Interviewer: The target is a tail protein from a viral metagenome, possibly just one domain of it: MANYDVTKGAGAIAELDFNRMFCARIPIVVADIIASDATLTAAGKIAASDVIRLWDVPAMTVLYPCFAFLKIVTAGTAGGTVNVGIAGSTEMFSGVSIATANVIHSVEDSATWGTDNYGGYEFESTDTIDITFVADETVGSFILFIPGCTSD

The starting nanobody, numbered sequentially like the target, is: QVQLQESGGGLVQAGGSLRLSCAASRSIAQVESRNWYRQPPGMQRELVATIDRYDDTDYADSVKGRFTISRDRARNTVYLQMNSLKPEDTGVYYCNANGYDYKYGGYKDYWGQGTQVTVSS

Designer: Every structure and outcome here is computed, with binding judged from modelled interfaces and never measured.

Interviewer: What do Arg26→Lys and Ile28→Val in the nanobody's CDR1 do, together with Tyr102→Asn in CDR3?

Designer: The variant is predicted to bind more tightly and becomes the parent, the design that further mutations build on. Lys26 keeps the salt bridge to target Glu91, loses a hydrogen bond to Tyr121 and rests on Ala87 instead of Ile86. Val28, like the isoleucine, only grazes the target. Tyr102 lies against target Asn117 and Tyr121, whereas Asn102 hydrogen-bonds to the backbone of Asp116 and Asn117 and touches Tyr118, which the binder's Ala29 now also reaches. No single mutation can take the credit.

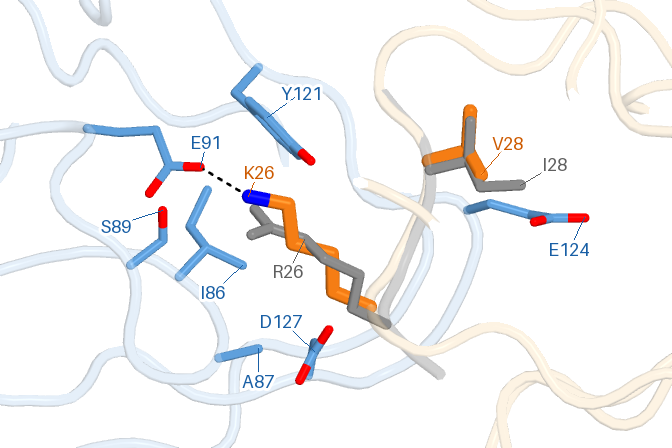
Arg26→Lys and Ile28→Val near target Ile86, Ala87, Glu91 and Tyr121, with old side chains gray, new ones orange and target residues blue. Only one of the repeated predictions is pictured each time, with dashes for its possible hydrogen bonds; the discussion ignores those that don't recur across predictions.

Interviewer: What about Asp101→Gly in CDR3?

Designer: It is predicted to be very harmful, with no reliable bound structure, so the parent stays. Asp101 only brushes target Tyr118, so its contacts don't explain this. Glycine's flexibility may unsettle the loop.

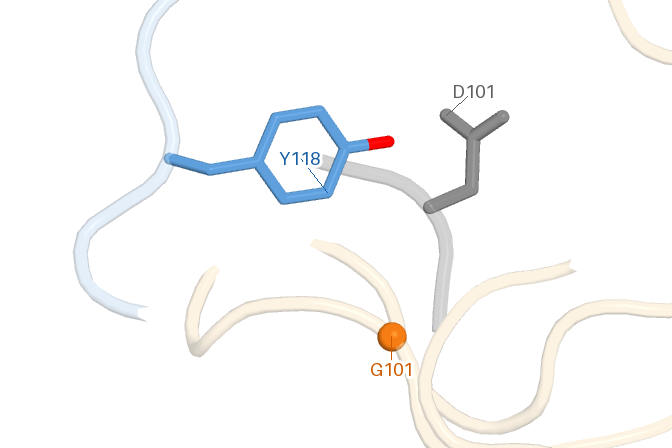
Asp101→Gly beside target Tyr118, overlaid on the parent's pose.

Interviewer: And Ala29→Asn in CDR1?

Designer: That is expected to enhance affinity, and it carries forward. Alanine sits against target Tyr118 and Tyr121. Asparagine keeps the Tyr121 contact and hydrogen-bonds to the backbone of Glu122. The binder's Val28 also gains a backbone hydrogen bond with target Glu124, though Gln30 stops packing against Glu122. A small polar side chain plausibly helps fasten CDR1 along this exposed target backbone.

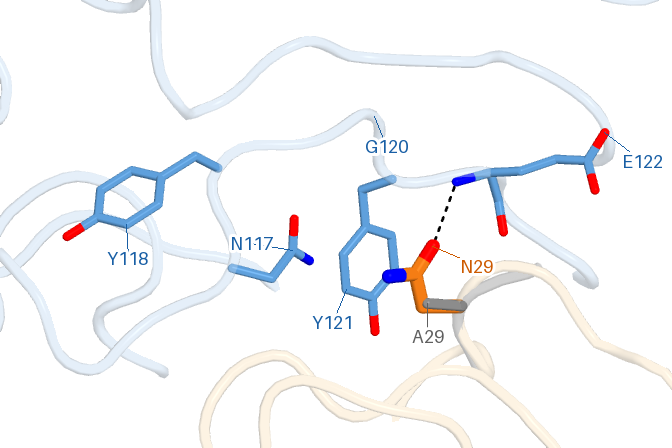
Ala29→Asn with target Tyr118, Tyr121 and Glu122.

Interviewer: How does Ser27→Thr fare with Asn102→Ser?

Designer: The pair is predicted to boost binding, giving a new parent. Thr27 preserves serine's hydrogen bonds, from its own backbone to target Tyr121 and Asp127, and to the target backbone at Glu124 and Ser125. With an extra methyl group, it packs against Tyr121 as well as Phe123, Ser125 and Asp127. Asn102 by now only skims target Asn117, while Ser102 lies against Tyr118 and hydrogen-bonds to it through the binder backbone. Either mutation could contribute.

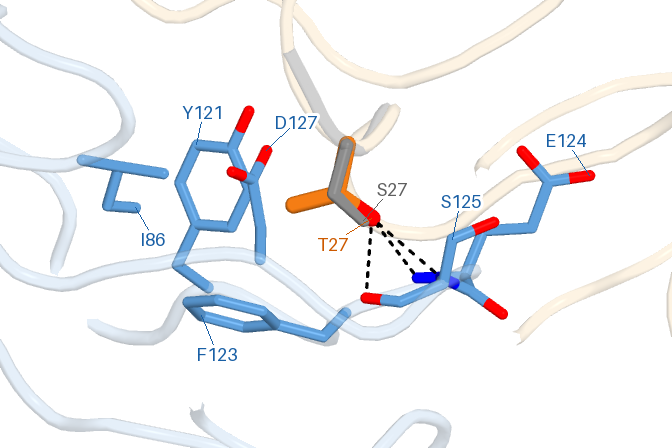
Ser27→Thr among target Tyr121, Phe123, Ser125 and Asp127.

Interviewer: What happens with Thr27→Leu and Val31→Asn, both in CDR1?

Designer: By the model, this variant is far less likely to bind, and it is dropped. Its placement is uncertain, so I can only reason from the parent. Leucine is bulkier and lacks threonine's hydroxyl, which may suit that close, polar site poorly. Asparagine also replaces the valine resting on target Glu124, and the effects can't be separated.

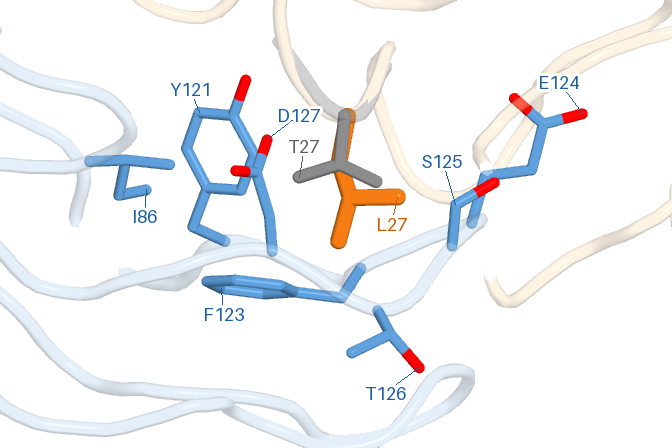
Thr27→Leu near target Tyr121, Phe123 and Asp127, overlaid on the parent's pose.

Interviewer: Suppose the step is Val28→Tyr with Gln30→Tyr.

Designer: Predicted binding is much weaker, with no dependable pose, so neither is kept. In the parent, Val28 and Gln30 pair backbone to backbone with target Glu124 and Glu122, respectively. Tyrosine could form those bonds too, but the added rings may keep the chains from lying close enough.

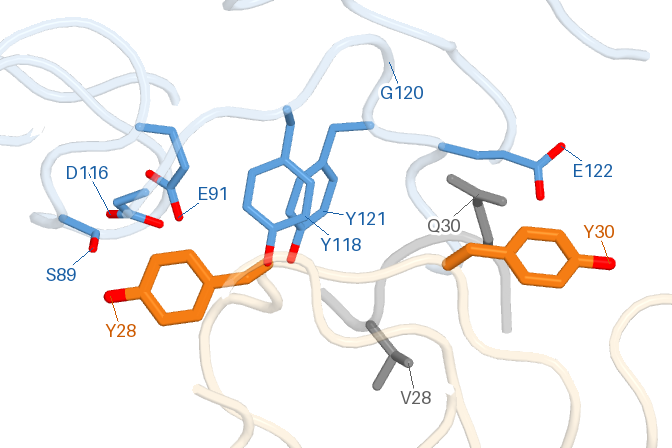
Val28→Tyr and Gln30→Tyr near target Tyr118, Tyr121 and Glu122, overlaid on the parent's pose.

Interviewer: What does Ser102→Ala do?

Designer: It is predicted to be harmless but no improvement, so serine stays. Alanine retains both the packing and the backbone hydrogen bond with target Tyr118, suggesting that the hydroxyl is dispensable. Elsewhere, the binder's Lys26 picks up a hydrogen bond to target Ser89.

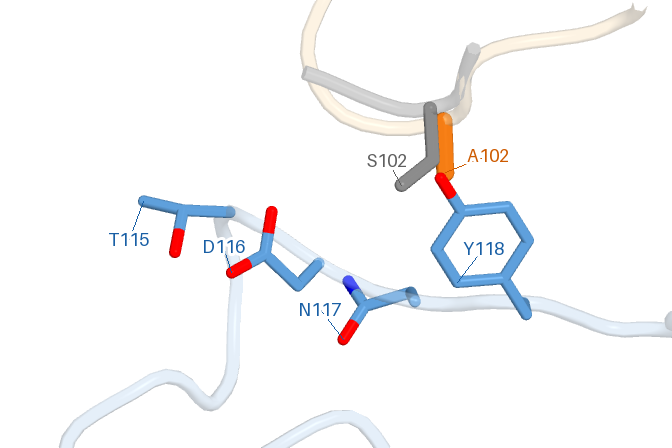
Ser102→Ala beside target Asp116, Asn117 and Tyr118.

Interviewer: How about Thr27→Ser, Asn29→Ala and Val31→Ile together?

Designer: They are expected to reduce affinity sharply, and the parent stands. Ser27 keeps the hydrogen bonds but loses packing against target Tyr121 and Phe123. Ala29 still touches Tyr118 and Tyr121 but gives up the bond to Glu122's backbone. Ile31 rests on target Glu124 as valine does, and Lys26 again reaches Ser89. Reversing earlier mutations probably costs something, though isoleucine's extra bulk could matter too.

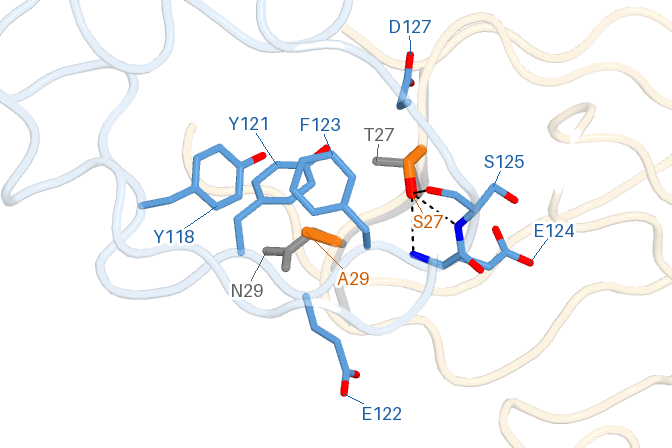
Thr27→Ser and Asn29→Ala with target Tyr118, Tyr121, Glu122 and Phe123.

Interviewer: And Arg34→Ala, at the end of CDR1?

Designer: This is predicted to diminish binding greatly, leaving no trustworthy complex, and it is set aside. Arg34 lies against target Glu124 and forms a salt bridge with it. Alanine has neither the reach nor the charge, so that pairing looks important, even with framework Arg71 also bridging to Glu124.

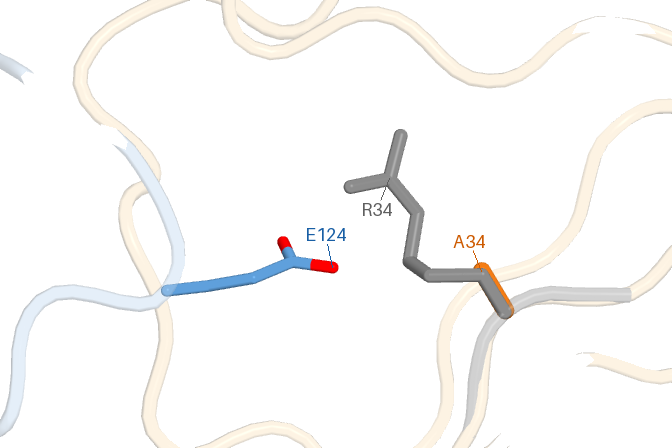
Arg34→Ala facing target Glu124, overlaid on the parent's pose.

Interviewer: What comes of Gln30→Arg?

Designer: Predicted affinity is essentially unchanged, and the parent keeps glutamine. Both residues bond backbone to backbone with target Glu122, and arginine forms no salt bridge despite that acidic neighbour. The main chain seems to do the work here. The bond from the binder's Lys26 to target Ser89 reappears without evident benefit.

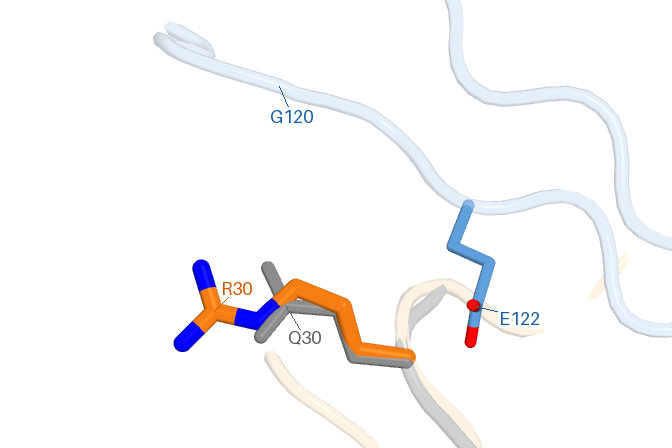
Gln30→Arg next to target Gly120 and Glu122.

Interviewer: What of Lys26→Leu, Asn29→Tyr and Val31→Arg?

Designer: The combination is predicted to be severely harmful and is discarded, with its bound position unresolved. Leucine cannot reproduce the salt bridge to target Glu91. Tyrosine may be too large to make asparagine's bond to the Glu122 backbone. Arg31 could in principle pair with target Glu124, but the binder's Arg34 and Arg71 are already there. Any of these might be responsible.

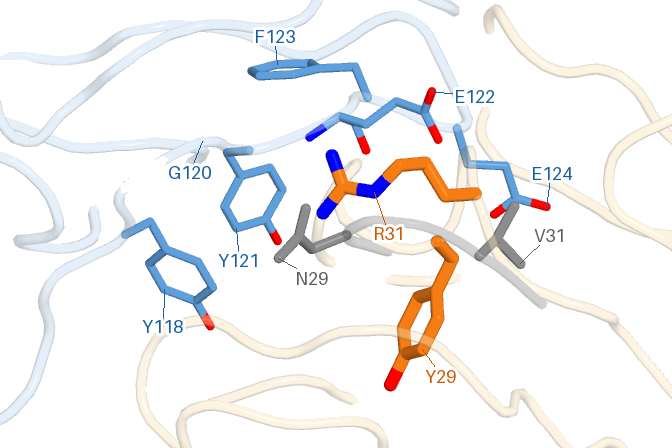
Val31→Arg and Asn29→Tyr near target Tyr121, Glu122 and Glu124, overlaid on the parent's pose.

Interviewer: And Lys26→Tyr with Gln30→Lys?

Designer: That variant is predicted to bind far more weakly, so it isn't adopted. Tyr26 still touches target Ala87 but loses the Ile86 contact and the Glu91 salt bridge. Lys30 keeps the backbone pairing with target Glu122 and adds a hydrogen bond to Gly120's backbone. Since arginine is tolerated at 30, I suspect the lost charge at 26, though this step doesn't isolate it.

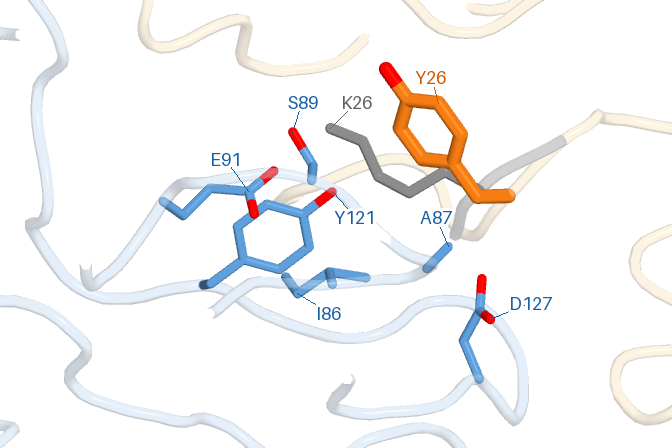
Lys26→Tyr with target Ile86, Ala87 and Glu91.

Interviewer: In CDR2, what is the effect of Arg53→Gly?

Designer: A large drop in affinity is expected, with no convincing pose, so arginine stays. Arg53 forms a salt bridge with target Glu122, complementing CDR1's hold on that residue's backbone. Glycine removes the charge and may also loosen CDR2.

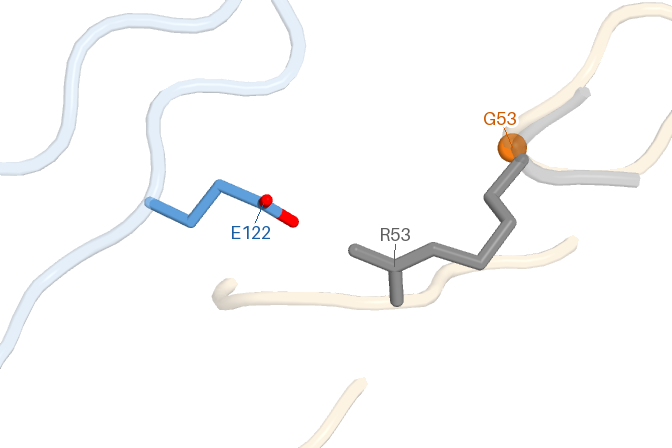
Arg53→Gly facing target Glu122, overlaid on the parent's pose.

Interviewer: How do Tyr100→Leu and Asp101→Tyr in CDR3 turn out?

Designer: They make binding much less likely by the model, which can't place the variant with confidence, and neither is retained. Both original residues make only glancing contact with target Tyr118, so the contacts offer little explanation. Together with the glycine result at 101, this hints that the segment supports CDR3's shape.

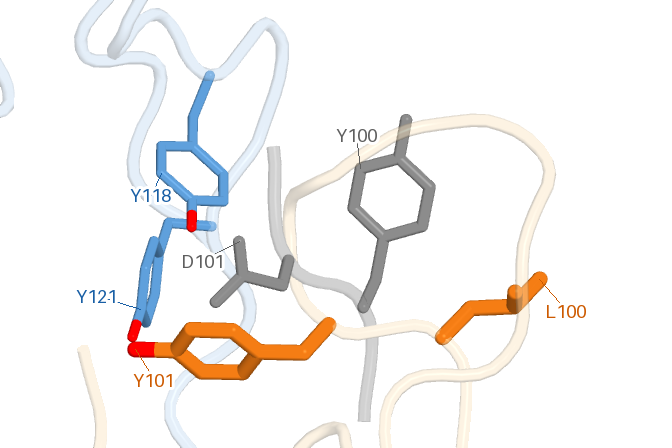
Tyr100→Leu and Asp101→Tyr near target Tyr118 and Tyr121, overlaid on the parent's pose.

Interviewer: What about Thr27→Ser with Arg34→His?

Designer: Binding is predicted to be greatly diminished and the pose is uncertain, so the parent is unchanged. Histidine is shorter than arginine and mostly uncharged at neutral pH, making it a poor partner for target Glu124. That would fit the alanine result at 34, although Ser27 may also cost some of threonine's packing against target Tyr121 and Phe123.

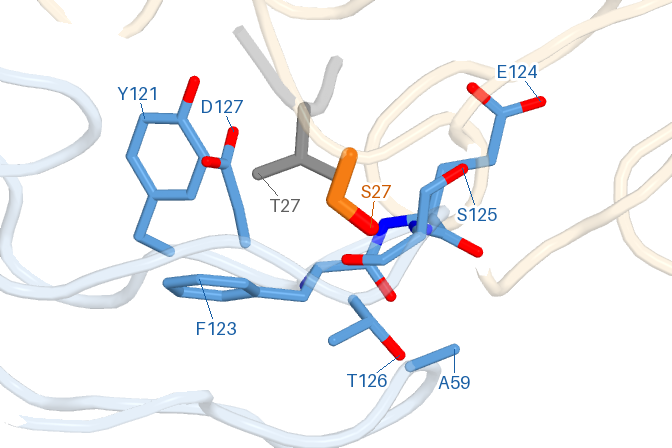
Thr27→Ser among target Tyr121, Phe123, Ser125 and Asp127, overlaid on the parent's pose.

Interviewer: Which design comes out best overall?

Designer: The parent from the fourth step, carrying Arg26→Lys, Ser27→Thr, Ile28→Val, Ala29→Asn and Tyr102→Ser. It is predicted to bind far more tightly than the start, with a confidently modelled interface.

Its sequence is: QVQLQESGGGLVQAGGSLRLSCAASKTVNQVESRNWYRQPPGMQRELVATIDRYDDTDYADSVKGRFTISRDRARNTVYLQMNSLKPEDTGVYYCNANGYDSKYGGYKDYWGQGTQVTVSS

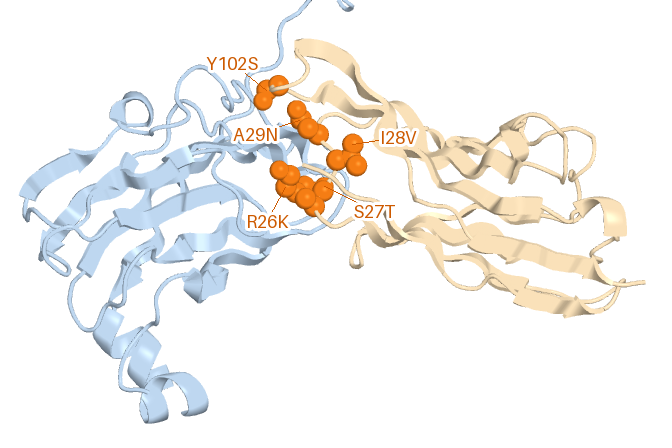
The final complex, with the target pale blue, the binder pale orange and side chains that differ from the start as orange spheres.

Interviewer: So what does this target want from a binder?

Designer: The predictions favor a CDR1 lying close along the target from Tyr121 to Asp127, held by backbone hydrogen bonds and compact side chains: threonine at 27, asparagine at 29, and valines at 28 and 31. Around it, they favor positive charges meeting the target's glutamates, with Lys26 at Glu91, Arg53 at Glu122, and Arg34 and Arg71 at Glu124. Framework Arg73 and Asn76 add hydrogen bonds along target Glu124 to Thr126, though they are never varied, and neither is Arg71.

Binder position 30 accepts glutamine or arginine, and 102 accepts serine or alanine against target Tyr118. The predictions argue against removing the salt bridges or replacing Asp101, despite its slight contact. They also disfavor bulky replacements at 27, 28, 29 and 31, although that evidence comes only from combined mutations.